Student: The target is a bacterial Tram-like protein, and the site spans part of a helix, a strand and nearby loops.

Target sequence: MNILNEAMKVLKLNLKPFDLTNLTKKKTYLCALNDENLLLIYTGKARFINKDAIFINNLANDFDLKYKYFFTKSPLCSKAKHYLEEKGFHIHAIL

Starting nanobody: DVQLVESGGGLVQPGGSLRLSCAASGFTFGDYSMGWFRQAPGKEREFIGTITRSGGNTWYAVSEKGRFTISRDNSKNTLYLQMNSLRPEDTAVYYCARDRVPGREEFYKYWGQGTLVTVSS

Structure prediction before any mutation:
């Protein structure tokens, strides 16, 4: 099961993949969405830090969807987690 | 209320250039991605391109790459489409639209009335 399908199963969401190549050159992010929900996934090996959380929030602001989710299996800095929660993201990290 | 008003259309000869404008009101323009579409007579509406809210990223339908440039001026609440090397096939009504999901027509909810571009000798 790829990380996108795993995230959708854990979150209990029915989403379709969305190609990010026109929005960012970064290759460590995946996206899926539907009419109400935006899911962004970090797939990188490096620890996800506050600089990365700011990038994710700026990317998400190009979408006008009601619910925002962030999913990762990578190490997640607590400052980055709190930043995204303050911006309205539902955070899911699998240890 | 959200309003988008396109202008700048007209008759132009093949090979010519034209700049379209889209005046936006009733919302915080700088918070939204914007797109351009067109509809030729008897055809379905066709995606031209999109620009992110800051203007930092643009992308275009493959068929339009290199001839059309989208820009925006958030201080003037205005979206632009620069069209160069125009062909008769570019004849269409051109629409601007406010984006919910960049580049996906099914997610655009607010549209202008359109401006007609005719490319003919």
């Amino acid at each position: 099961m790829n990380i996108l399908n795993e995230a959708m199963k854990v979150l209990k969401l029915n989403l379709k993949p969305f190609d990010l190549t026109n929005l960012t050159k970064k290759k460590t992010y995946l996206c899926a969405l539907n009419d109400e929900n935006l899911l962004l996934i970090y797939t990188g090996k490096a620890r996800f830090i506050n600089k990365d959380a700011i990038f994710i929030n700026n990317l998400a602001n190009d979408f006008d969807l009601k619910y925002k989710y962030f999913f990762t299996k990578s190490p997640l800095c607590s400052k980055a987690k709190h930043y995204l929660e303050e911006k309205g993201f539902h955070i899911h990290a699998i240890l | 209320d959200v309003q988008l008003v396109e202008s700048g259309g007209g008759l132009v000869q093949p090979g010519g250039s034209l700049r379209l404008s889209c005046a936006a009101s009733g919302f915080t323009f700088g918070d939204y991605s914007m797109g351009w579409f067109r509809q030729a007579p008897g055809k379905e509406r066709e995606f031209i391109g999109t620009i992110t809210r800051s203007g930092g990223n643009t992308w275009y339908a493959v068929s339009e790459k290199g001839r059309f440039t989208i820009s925006r001026d958030n201080s003037k609440n205005t979206l632009y489409l620069q069209m160069n090397s125009l062909r008769p096939e570019d004849t269409a009504v051109y629409y601007c639209a406010r984006d919910r999901v960049p580049g996906r027509e099914e997610f655009y909810k607010y549209w202008g009335q359109g401006t007609l571009v005719t490319v003919s000798s």

How do they meet?

Tutor: Every structure and binding effect here is inferred by computation, not measured. Numbering runs sequentially along each chain. The binder's CDR1 and CDR2 meet target N61, D62 and D64, with binder W59 against target N22 and L23. CDR3 reaches target D35 and D64 and covers hydrophobic F18, L33, F63 and L65.

Student: What does Y32K+R53Q+G55N do?

Tutor: Predicted affinity increases, making this candidate the parent for further changes. In CDR1, K32 forms a salt bridge with target D64, where tyrosine only rested. In CDR2, Q53 trades contact with target N61 for a backbone hydrogen bond to target D62, as S54 gains one too. Binder N55 grazes target L23. Polar partners plausibly suit these acids, but no change is isolated.

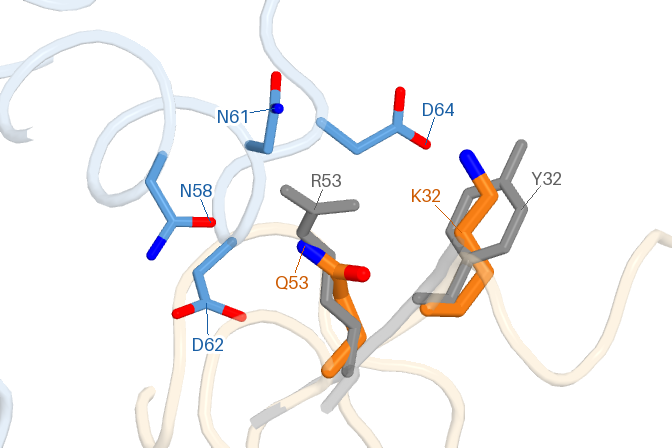
R53Q and Y32K near target N61, D62 and D64, with old side chains gray, new ones orange and target residues blue. In every panel, a dashed line is a polar contact in that particular model; the text goes by what most predictions agree on, which may be fewer bonds.

Student: And S33A+P102V+R104D?

Tutor: It scores far below the parent, with no reliable pose. Alanine cannot make binder S33's side-chain hydrogen bond to target D62. In CDR3, P102 lies against target L23, D62 and F63, and R104 against F18, so any of the replacements could matter.

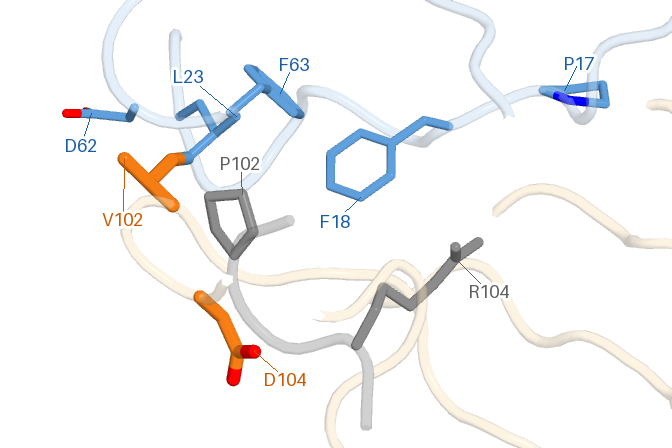
P102V and R104D near target F18, L23, D62 and F63.

Student: What about K32H+S54N+R100W?

Tutor: The predicted effect is strongly negative, and the binder's placement is uncertain. The parent's K32 and R100 form salt bridges with target D64 and D35, and its S54 bonds to target D62. Removing positive charges beside these acids may contribute.

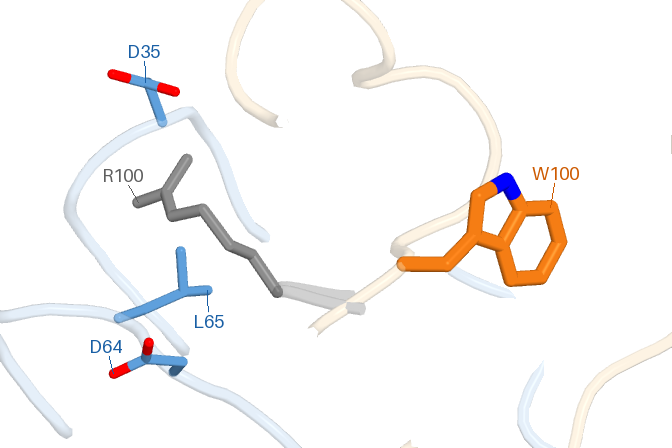
R100W laid onto the parent's pose, near target D35, D64 and L65.

Student: How does F29I+S33N+N57I fare?

Tutor: It is a far better predicted binder and becomes the parent. In CDR2, I57 meets target L23, a hydrophobic pairing that asparagine lacked. Binder N33 hydrogen-bonds to the backbone of target D62, replacing serine's bond to that residue, and binder T52 gains a bond to D62. Binder position 29 has no steady contact either way. The credit cannot be divided.

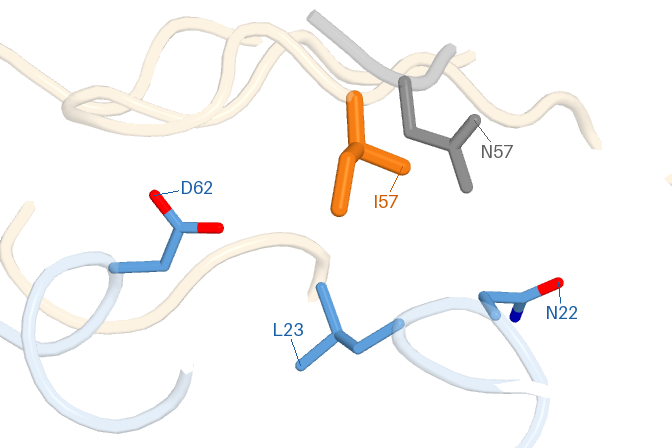
N57I near target N22, L23 and D62.

Student: What happens with D99L?

Tutor: Predicted affinity increases greatly, and the change is carried forward. Neither side chain at this CDR3 position steadily touches the target, and binder K32 loses its salt bridge to target D64. The contacts don't explain the gain.

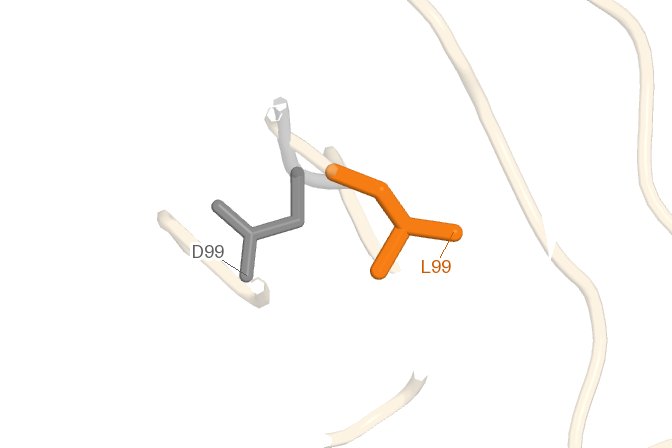
D99L, with no target residue close enough to draw.

Student: And I57T+R100K+P102L?

Tutor: By the model, it is far less likely to bind, and no dependable pose emerges. Threonine offers target L23 less hydrophobic surface, lysine lacks arginine's branched hydrogen-bonding group for target D35, and losing proline may loosen CDR3. Any could be responsible.

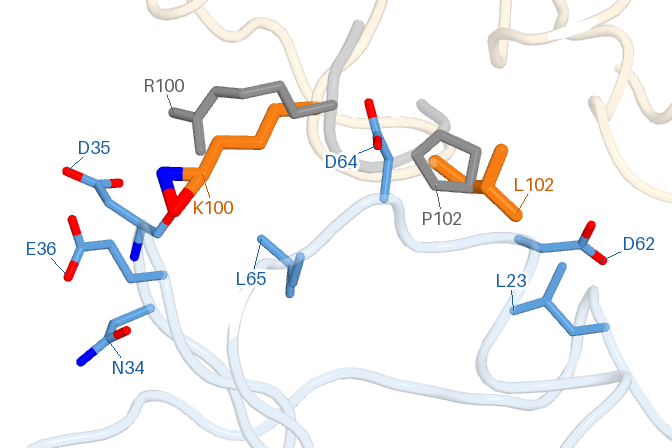
R100K and P102L near target L23, D35, D62 and D64.

Student: What does T52M+N55L+F107Y give?

Tutor: A much poorer predicted binder. In the parent, T52 and N55 both hydrogen-bond to target D62, and N55 also to the backbone of target N58. Binder M52 merely touches target L23 and D62, while L55 loses steady contact. Binder Y107 adds contact with target D35. The lost CDR2 bonds are a likely cost.

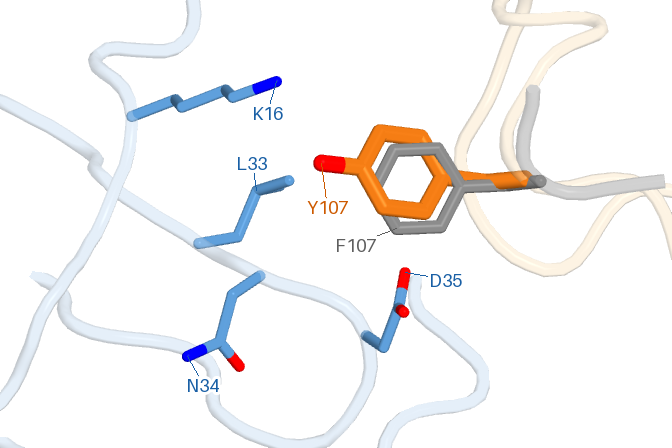
F107Y near target L33, N34 and D35.

Student: How about T52R+Q53T+R104M?

Tutor: Predicted affinity decreases sharply, leaving no trustworthy pose. Arginine may be too bulky where binder T52 bonds to target D62, despite its complementary charge. The changes also replace the binder's partners for target N61 and F18, so the cause stays open.

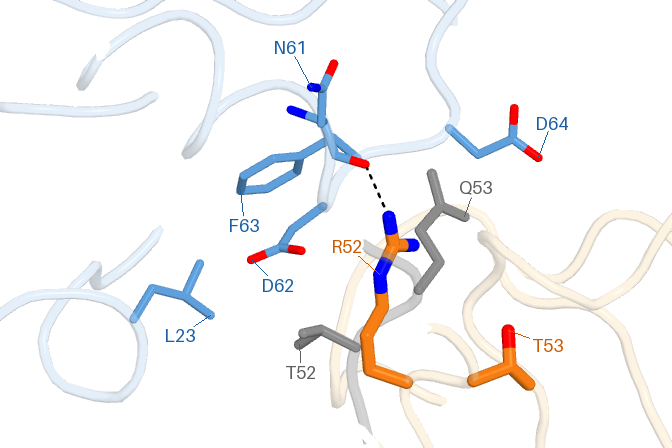
T52R and Q53T near target L23, N61 and D62.

Student: What does N33L do alone?

Tutor: It scores far below the parent. Leucine's side chain cannot bond to the backbone of target D62 and only brushes that residue. Binder T52 and N55 also lose bonds to target D62 and N58, respectively, suggesting that the asparagine supports the neighboring network.

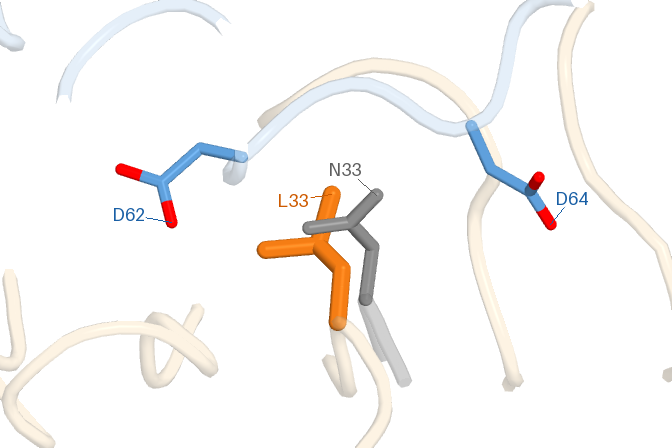
N33L near target D62 and D64.

Student: And R100W alone?

Tutor: Its predicted effect is strongly negative. The backbone bond to target D64 survives, but the salt bridge and hydrogen bond to target D35 disappear, along with packing against D64. Binder K32 regains its salt bridge, apparently without compensating.

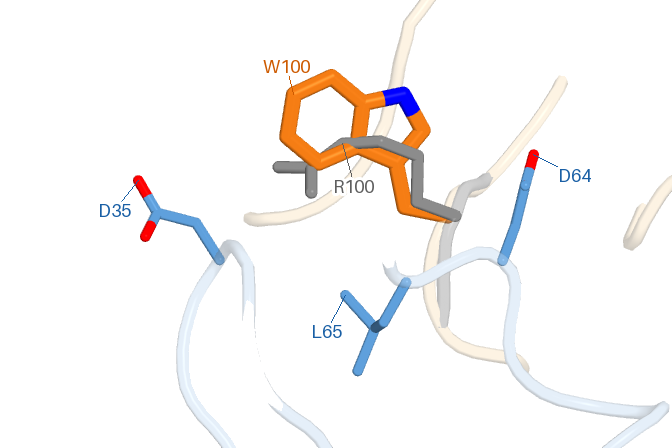
R100W near target D35, D64 and L65.

Student: What about restoring starting residues with N33S+Q53R+I57N?

Tutor: Predicted affinity decreases greatly. Binder S33 and R53 keep bonds to the target backbone, but N57 leaves target L23. Binder T52's bond to target D62 and N55's to target N58 also go. Both packing and polar losses may count.

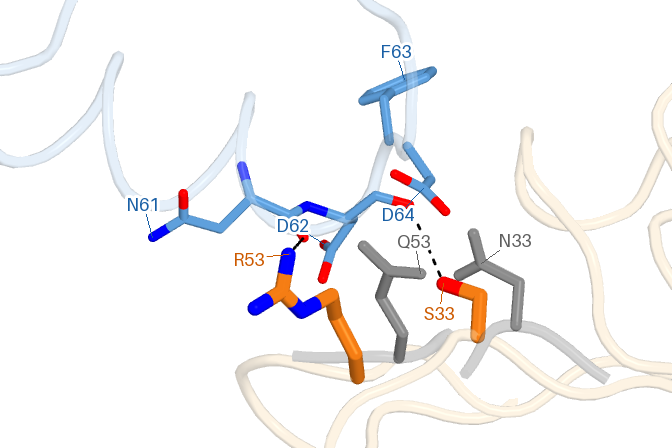
Q53R and N33S near target N61, D62 and D64.

Student: How does Q53N compare?

Tutor: It is a far poorer predicted binder. The shorter amide still bonds to the backbone of target N61 and adds a bond to D62. Yet binder T52 and N55 lose bonds, and S54 leaves target N61, so one local gain may unsettle the loop.

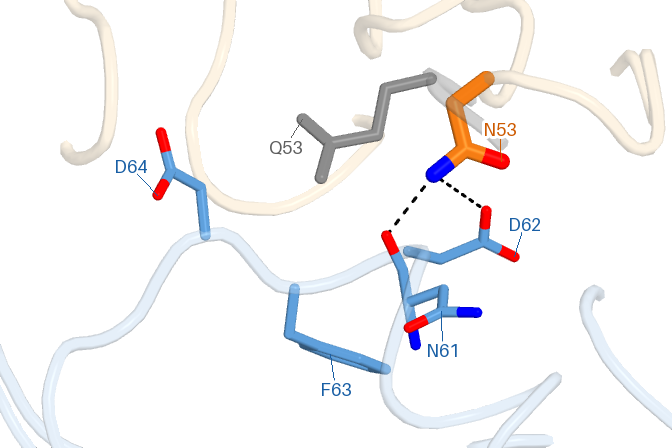
Q53N near target N61 and D62.

Student: And R100Y?

Tutor: It scores below the parent. Tyrosine lies against target D35, D64 and L65 and keeps the backbone bond to D64, but loses arginine's salt bridge and hydrogen bond to D35. Packing seems an incomplete substitute.

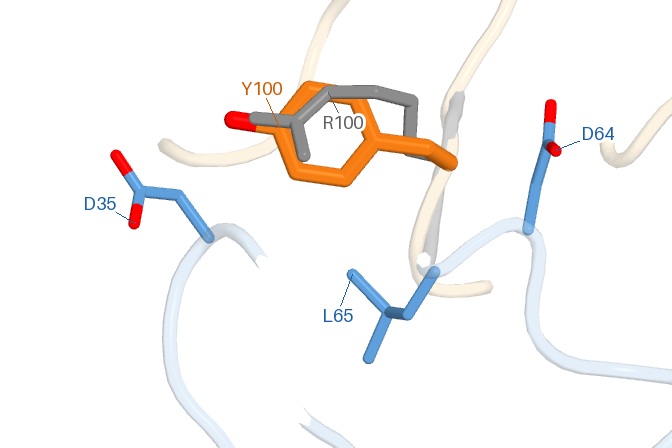
R100Y near target D35, D64 and L65.

Student: What comes of N33I+Q53R+I57N?

Tutor: This candidate is much less likely to bind, by the model. Binder I33 touches target D62 and F63 without asparagine's hydrogen bond, and binder N57 loses target L23. Binder R53 adds a bond to the backbone of target F63, apparently too little to offset the losses.

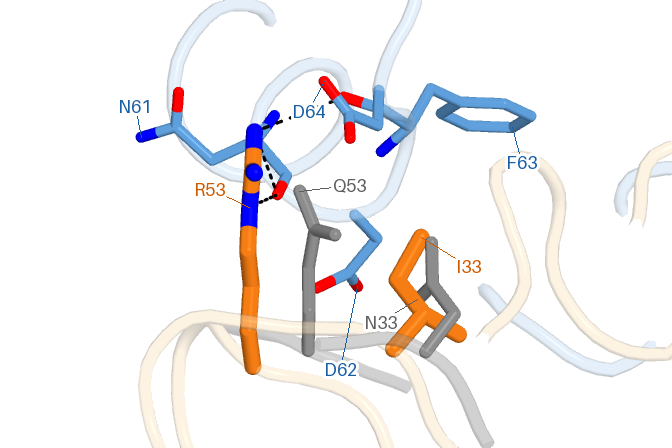
Q53R and N33I near target N61, D62 and F63.

Student: What about S54G+N55S+R104L?

Tutor: Predicted affinity decreases steeply. Binder G54 loses contact with target N61 and D62, and binder S55 only skims D62, where asparagine was hydrogen-bonded. Binder L104 still meets target F18, which points tentatively to the CDR2 changes.

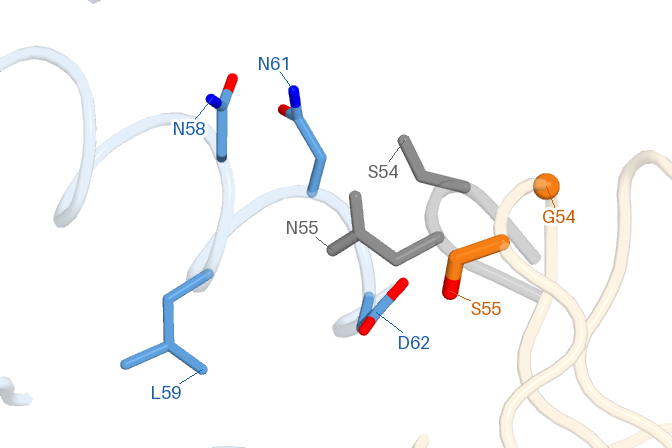
N55S and S54G near target N58, N61 and D62.

Student: And Q53K+N55G+R104T?

Tutor: The predicted effect is negative. Binder K53 keeps glutamine's contacts, but G55 gives up the bonds to target N58 and D62, and T104 hardly reaches target F18. Binder R100 also loses its salt bridge. A new one between binder E106 and target K16 may soften these losses.

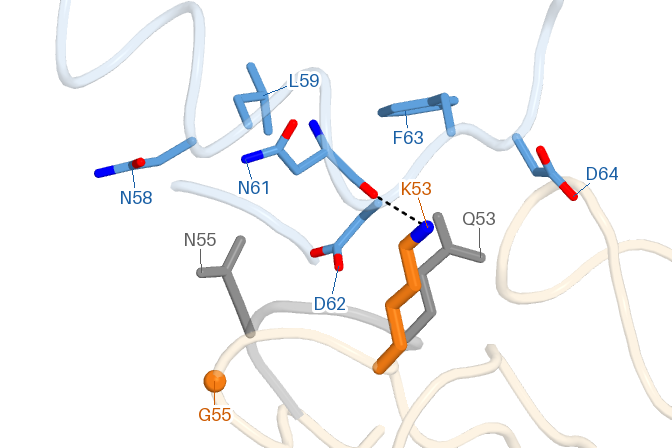
Q53K and N55G near target N58, N61 and D62.

Student: How does Q53S+R100W+F107W do?

Tutor: It scores far below the parent, and its pose is unresolved. R100W is already unfavorable alone. Serine may also fall short of target N61, and tryptophan may crowd target L33 and N34, where binder F107 sits.

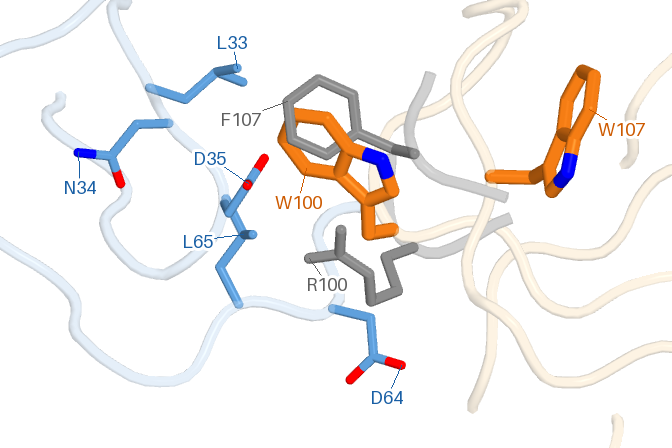
R100W and F107W near target L33, N34, D35 and D64.

Student: Which design is best overall?

Tutor: The one carrying F29I+Y32K+S33N+R53Q+G55N+N57I+D99L. It scores far above the start, with a confidently predicted interface.

Its sequence: DVQLVESGGGLVQPGGSLRLSCAASGFTIGDKNMGWFRQAPGKEREFIGTITQSNGITWYAVSEKGRFTISRDNSKNTLYLQMNSLRPEDTAVYYCARLRVPGREEFYKYWGQGTLVTVSS

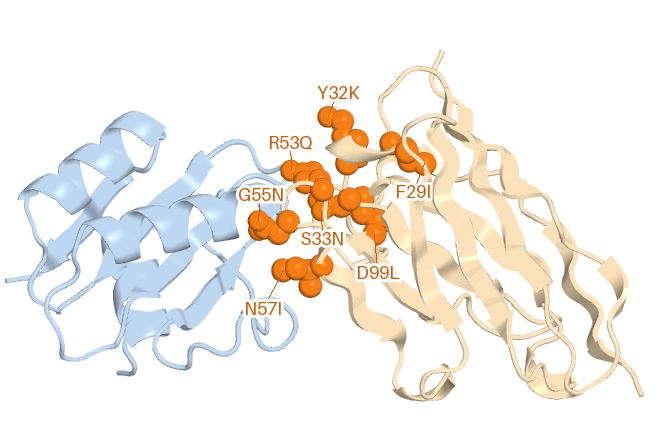
The whole final complex, target pale blue and binder pale orange, with side chains that differ from the start as orange spheres.

Student: What does this target want from a binder?

Tutor: The predictions favor a closely fitted polar network around target N58, N61 and D62, made by binder N33, T52, Q53, S54 and N55. They also favor arginine at binder position 100, pairing with target D35 while its backbone bonds to target D64, and leucine over aspartate at 99, for reasons the contacts don't reveal.

Hydrophobic cover completes the modelled interface: binder I57 and W59 on target L23, binder V101 on target F18, L33, F63 and L65, and binder F107 on target L33, with binder R104 resting on target F18. W59 and V101 are never varied, so their importance is inferred from contacts alone.

The predictions disfavor swapping the network's polar residues for hydrophobic ones, shortening binder Q53 to asparagine, or replacing binder R100 with an aromatic residue.